# Design review: a minibinder for a Ferrimonas copper(I)-binding protein

The target is a copper(I)-binding protein from Ferrimonas, or possibly one domain of it.

Target sequence: MKFKQLFAWSALLLATPLFAQVEIVQGMVREMPPGVPNTAAYMTLINHGEDTALVGASCDLAGKTEIHTMLTENGMMKMRRIEKVALPKEKEVKLQQGGDHLMLLAIHHTPKAGQQVTCQLSFENGSRQQVQLPVVAMKAHGTHHNH

Starting binder sequence: NPVIRRIKRTLSRYLEPIDKYFKSDDDEIILESAYLLAPIVEEFKDGNPGLKEYLIKVKRILSGRVKDREKRRMVISFLNDQISILEE

Predicted structure:
């Protein structure tokens, strides 16, 4: 009896969250039609620790995940793979459409809205953090009229 | 030649689902869908001469469909970069 009570209190202490060094908000994976072999993931990262960087990701949906940026050079828009995204202490850093983002390559299954994708993020300081991202539909405005 | 047919079918299978979004009335959907062509261009750039012709056609279509001038400039510029990758 007393031993079981100690396990319950220990479980409550273990349920006390370790504050994540990087807070992930508004994360999502883009739903894609069947046959499309790639998709993107977006999120906002807020680093509560010392300055670091996002240096990689691995997502269960994808065979490979890359960090991409969107650059404008002499009026030309270029998408390029980059090695890292800087995460200064306490600054919001957005991975978003038309900017820095995760590209999920060689996806294993068609992502459907409402599914969850588990990604492991790797940081320059050697830490790793798991996040679950909902699959979110594209806004279906273009083929249907609003009422 | 069955190898040539398979290469063309594999490529068109990836392009056709994206193509339907280019008819959207929402410029943001068009841009997001166009940007997903980049990994396909990288994967199929060798041995697929129809891919360049496809991108040139997409550029012409989207020049007429994207209404916002800045978004139109962005997507055309992106497509020009993807076409230049295929001209090596």
């Amino acid at each position: 009896m007393k031993f079981k009570q100690l396990f319950a209190w220990s479980a409550l202490l273990l349920a006390t969250p370790l504050f994540a060094q990087v807070e992930i908000v508004q994360g999502m994976v883009r739903e894609m039609p069947p046959g499309v072999p790639n998709t993107a993931a977006y999120m906002t990262l807020i680093n509560h620790g010392e300055d670091t960087a996002l240096v990689g990701a691995s997502c269960d949906l994808a065979g490979k995940t890359e960090i991409h940026t969107m650059l404008t050079e002499n009026g030309m828009m270029k998408m390029r793979r980059i090695e890292k995204v800087a995460l200064p202490k306490e600054k919001e850093v957005k991975l978003q459409q038309g900017g820095d983002h995760l590209m999920l390559l060689a996806i294993h299954h068609t992502p459907k809205a409402g599914q969850q994708v588990t990604c492991q993020l790797s940081f320059e300081n050697g830490s790793r953090q798991q996040v679950q991202l909902p699959v979110v539909a594209m806004k279906a405005h273009g083929t249907h009229h609003n009422h | 030649n069955p190898v040539i047919r398979r290469i063309k079918r594999t490529l068109s299978r990836y392009l056709e689902p994206i193509d339907k979004y280019f008819k959207s009335d929402d410029d943001e959907i068009i841009l997001e869908s166009a940007y997903l062509l980049a990994p396909i261009v990288e994967e199929f750039k060798d041995g697929n001469p129809g891919l360049k012709e496809y991108l040139i056609k997409v550029k012409r279509i989207l020049s007429g469909r994207v209404k916002d001038r800045e978004k139109r400039r962005m997507v055309i510029s992106f497509l020009n970069d993807q076409i230049s990758i295929l001209e090596e």

All structures and outcomes here are computed predictions of the interface, not laboratory measurements.

1. What Y21W+L36E does to predicted binding is weaken it sharply. In the starting binder, Y21 on helix 1 rests against target P33 and M138, while L36 on helix 2 sits among target M32, T39 and M103. The variant has no reliable binding position. Burying a charge in that largely nonpolar patch is a plausible cause, though the bulkier tryptophan may contribute.

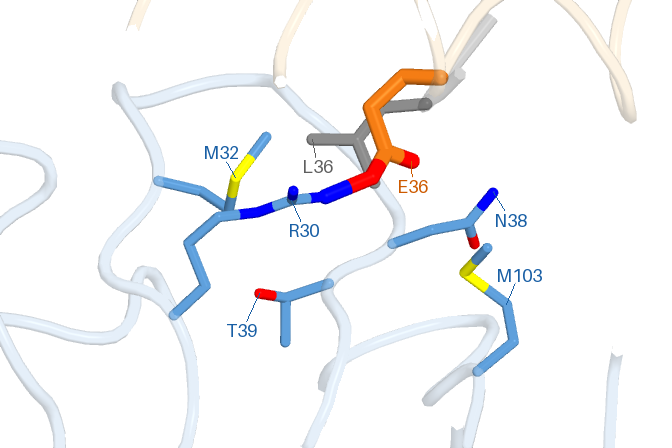
L36E beside target R30, M32, T39 and M103, with the old side chain gray, the new one orange and target residues blue. Dashes in these pictures mark polar contacts in a single prediction; the text goes by what most predictions agree on, which may be fewer bonds.

2. The binder with L31V+S77V is predicted to underperform the current lead, still the starting design. Binder position 31 only grazes target Q97 either way. On helix 4, S77 hydrogen-bonds to the backbone of target G75 and M77; valine still lies against target M76 and M77 but has no hydroxyl. The lost bonds probably outweigh a new contact between binder F78 and target M70.

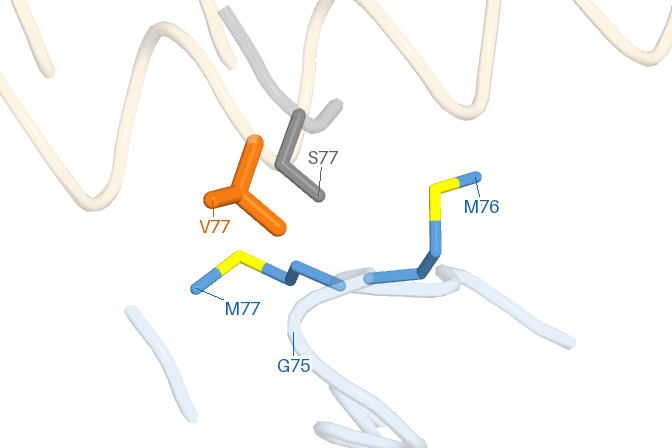
S77V beside target G75, M76 and M77.

3. In this binder, P39Q greatly reduces predicted binding. P39, on helix 2, fits against target N38, M103 and L105, and with glutamine there the binder cannot be placed with confidence. This spot seems to suit a compact, nonpolar ring better than a long, polar side chain.

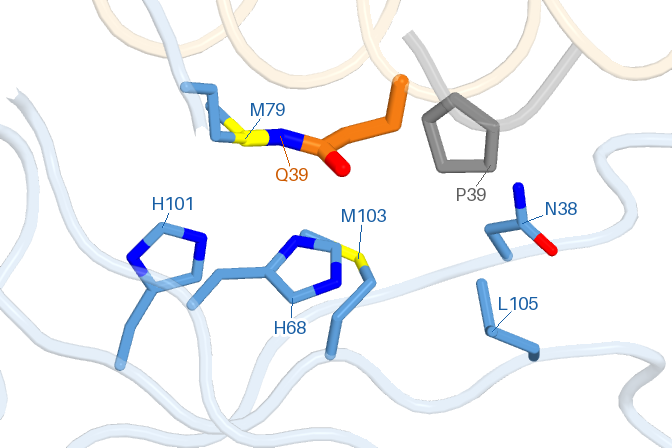
P39Q among target N38, M79, M103 and L105.

4. Predicted affinity for the Y21F variant goes up substantially, and it becomes the current lead. Both rings meet target P33 and M138, so the contacts alone do not explain the gain. Only a hydroxyl is removed, which suggests that these nonpolar neighbors prefer a ring with no polar group to bury.

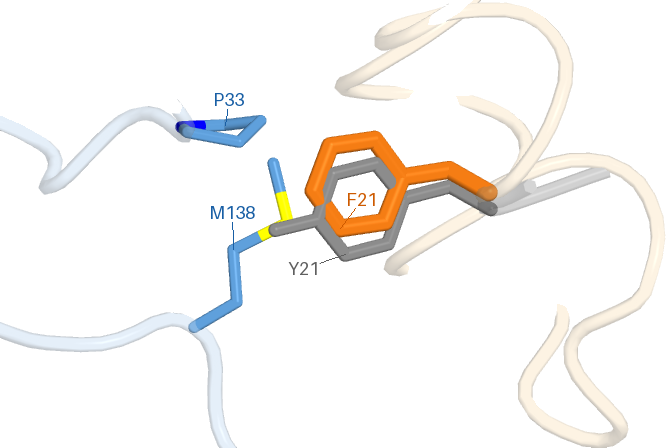
Y21F beside target P33 and M138.

5. What M74Q does to modelled binding is weaken it. This helix 4 position leans on target M77 before and after the replacement. A polar amide may be a poorer partner for methionine in this setting, but no lost contact accounts for the decline.

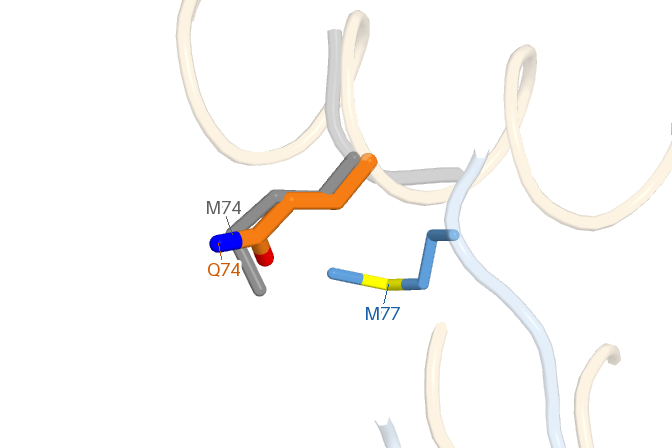
M74Q beside target M77.

6. The binder with E28D+L31E+F78L falls far short of the current lead in predicted binding. Binder position 28 still skims target Q97, and position 78 still skims target M70, M77 and M79. Binder E31 gains a hydrogen bond to target Q97, which binder Y35 now also touches. However, binder Y35 and A38 lose target M79, and binder S77 loses its bond to target G75. The exchange appears costly, though no single replacement can be blamed.

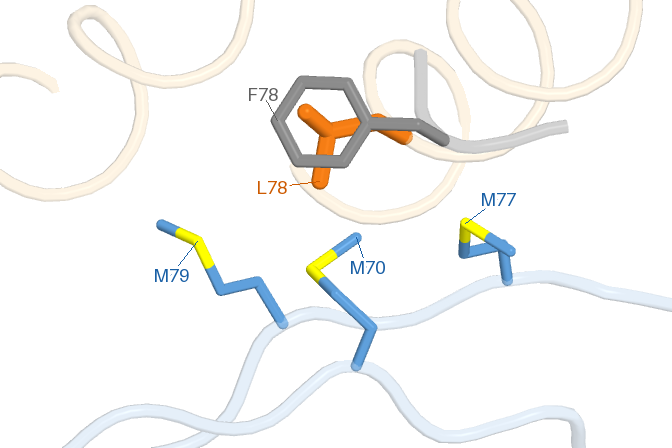
F78L near target M70, M77 and M79.

7. In this binder, D81L severely reduces computed binding. D81, on helix 4, lies against target M76 and K78 and forms a salt bridge with target R80. With leucine, no dependable complex emerges. The likely reason is that a hydrocarbon side chain cannot complement this positively charged stretch.

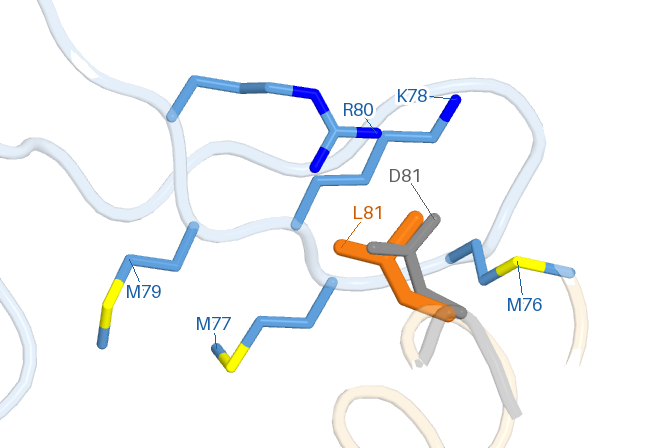
D81L near target M76, K78 and R80, with the variant laid onto the earlier design's pose.

8. Predicted affinity for the P17I+F21K+S77R variant drops steeply. In the current lead, P17 meets target P33 and V36, F21 meets target P33 and M138, and S77 bonds to the target backbone. The variant's placement is too uncertain to give new contacts. Exchanging an aromatic ring for a charge at a nonpolar site is a reasonable suspect, but the other replacements may share the cost.

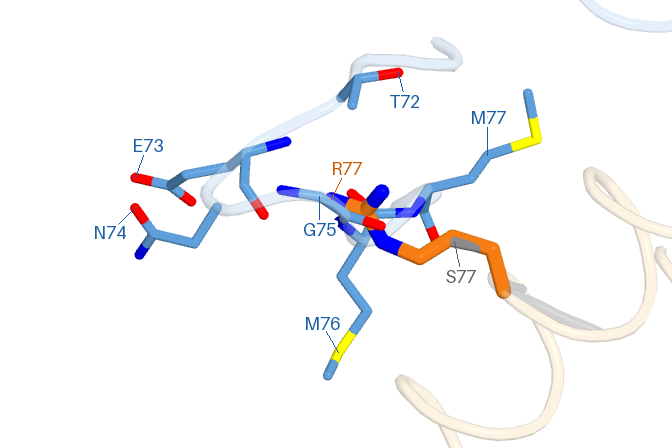
S77R near target G75, M76 and M77, with the variant laid onto the earlier design's pose.

9. What N80D does to predicted binding is leave it about as is, and the replacement is not kept. Either residue at this helix 4 position only brushes target M76, which may explain why the added charge is tolerated. Binder E28 picks up a contact with target H141, without evident benefit.

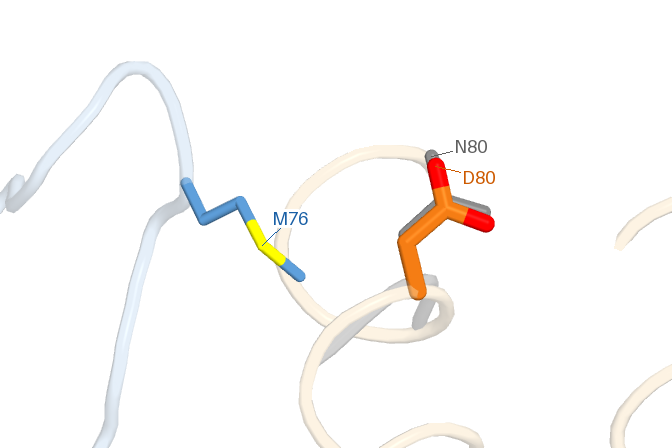
N80D beside target M76.

10. The binder with D27E is expected to bind less well than the current lead. The replacement lengthens an acidic side chain on helix 2 by one carbon. Neither version touches the target consistently, so the contacts leave this result unexplained.

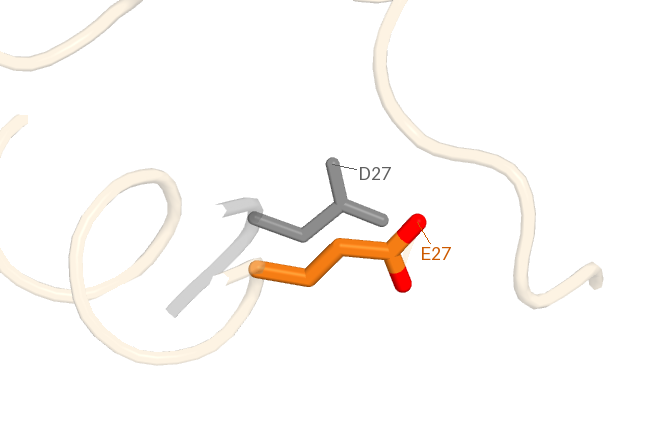
D27E, with no target residue close enough to be drawn.

11. In this binder, Y14I+E32L+L36T markedly reduces modelled binding. Binder position 14 loses target P37. On helix 2, E32 has a salt bridge to target R30 and a hydrogen bond to target Y42; leucine makes neither and simply rests on target R30 and M32. Binder T36 leaves target M32, T39 and M103 for glancing contact with target V36 and N38, and binder P17 loses target V36. Polar and nonpolar losses probably add up.

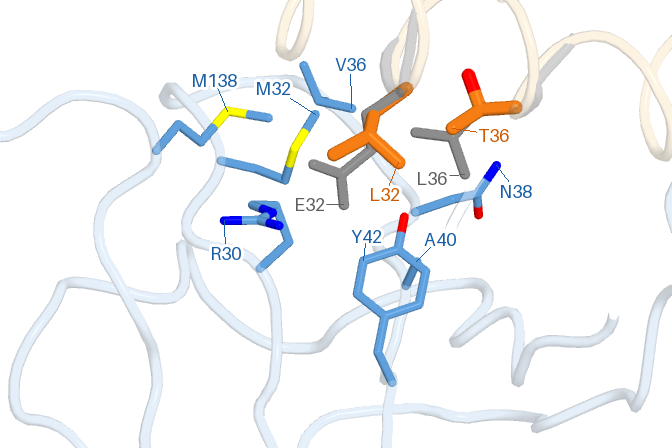
E32L+L36T near target R30, M32, N38 and Y42, with the old binder laid onto the new pose.

12. Predicted affinity for the Y14H+D81K variant goes far down, and no trustworthy binding arrangement remains. In the current lead, Y14 covers target P37 and D81 faces target K78 and R80. Lysine would plausibly be repelled there, consistent with the poor result for D81L, although the smaller, more polar histidine could also matter.

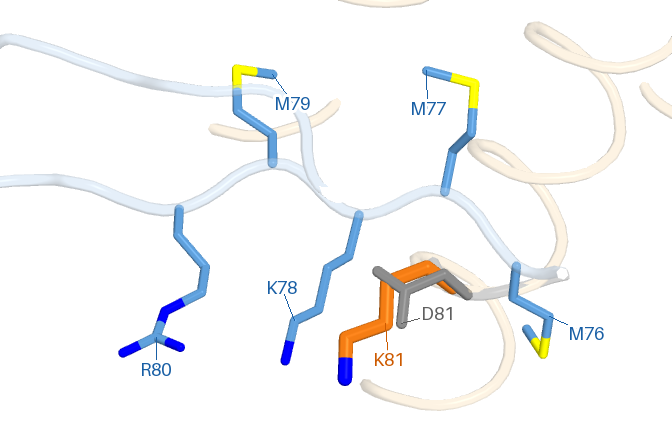
D81K near target M76, K78 and R80.

13. What I29V+K57R+M74Q does to predicted binding is strengthen it, and all three replacements enter the current lead. Binder V29, on helix 2, keeps target M138, and binder Q74 keeps target M77. Position 57, on helix 3, makes no lasting target contact. Binder Y35 loses target M79 and binder D81 loses its bridge to target R80, so the contacts do not explain the gain. Since M74Q alone is unfavorable, the benefit presumably comes from the other replacements or the combination.

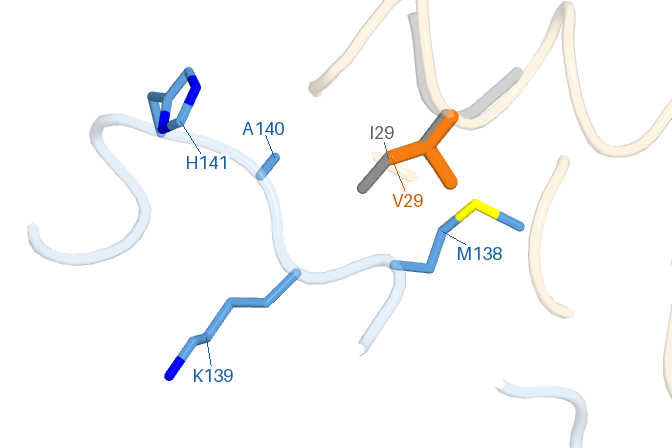
I29V beside target M138, K139, A140 and H141.

14. The binder with F21M+S77R underperforms the current lead in predicted binding. Binder M21 retains target P33 and M138. Binder R77 lies along target G75, M76 and M77, with a backbone-to-backbone hydrogen bond to M77 but no bond to G75. Elsewhere, binder P17, E32 and L36 lose their packing against target P33, Y42 and T39, respectively. The fit seems to loosen, and either replacement could be responsible.

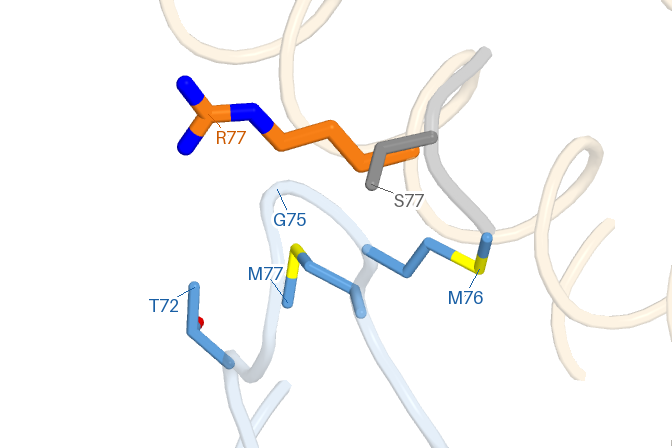
S77R beside target T72, G75, M76 and M77.

15. In this binder, P17G+L36F boosts predicted binding, and both replacements are carried forward. Glycine leaves binder position 17 in only faint contact with target P33 and V36. Binder F36 keeps leucine's partners, target M32, T39 and M103, and also reaches target R30, A40 and M138. Binder D81 gains a salt bridge with target K78. Fuller packing by the larger ring is the likeliest explanation, though L36F is not tested alone.

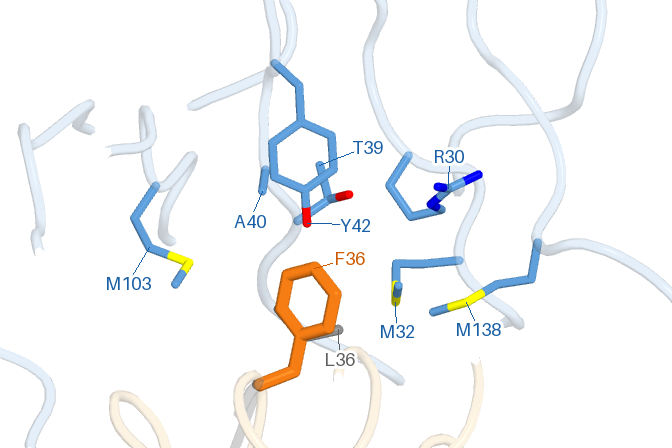
L36F among target R30, M32, T39, A40, M103 and M138.

16. Predicted affinity for the Y14Q+Y35F variant stays about the same, so the current lead stands. Binder Q14 still meets target P37, although binder I40 loses that contact. On helix 2, F35 keeps tyrosine's partners, target M70, M77 and G98, suggesting that the hydroxyl adds little there.

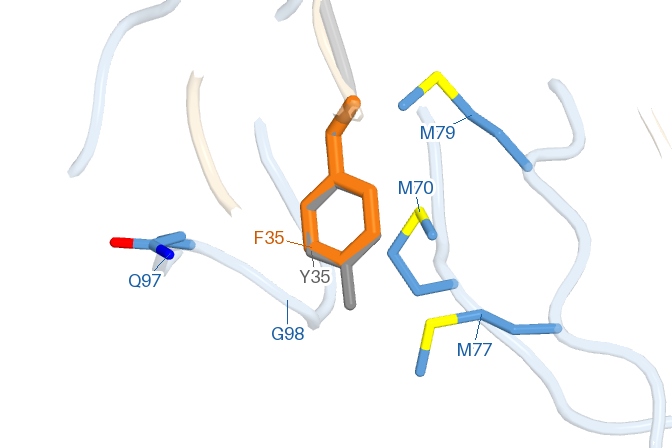
Y35F near target M70, M77, M79, Q97 and G98.

The best design overall is variant 15, which carries P17G+Y21F+I29V+L36F+K57R+M74Q. It is predicted to bind far better than the starting binder, with a confidently modelled interface.

Final binder sequence: NPVIRRIKRTLSRYLEGIDKFFKSDDDEVILESAYFLAPIVEEFKDGNPGLKEYLIRVKRILSGRVKDREKRRQVISFLNDQISILEE

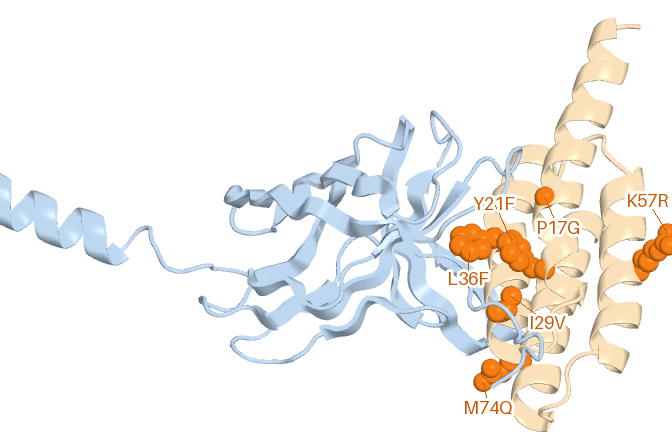
The whole final complex, with the target pale blue, the binder pale orange and side chains that differ from the start as orange spheres.

Against this target, the predictions favor nonpolar side chains over its methionines and prolines. The clearest cases, each supported by a single replacement, are binder F21 against target P33 and M138, and binder P39 against target N38, M103 and L105. A large hydrophobic residue also appears favored at binder position 36, where phenylalanine spans target M32, M103 and M138. Binder position 35 seems to accept tyrosine or phenylalanine, and position 14 tyrosine or glutamine.

Around that core, the predictions favor three polar anchors on the binder: E32 for target R30 and Y42, S77 for the backbone of target G75 and M77, and D81 near target K78 and R80. Of these, only D81 is tested alone, and its negative charge seems to matter more than any particular salt bridge.

The predictions disfavor variants that put a charge at binder position 21 or 36, a long polar residue at 39, or valine or arginine at 77, and those that remove the acid at 32 or 81. Extra contact with target Q97 does not appear worth losing the hold on target G75 and M79.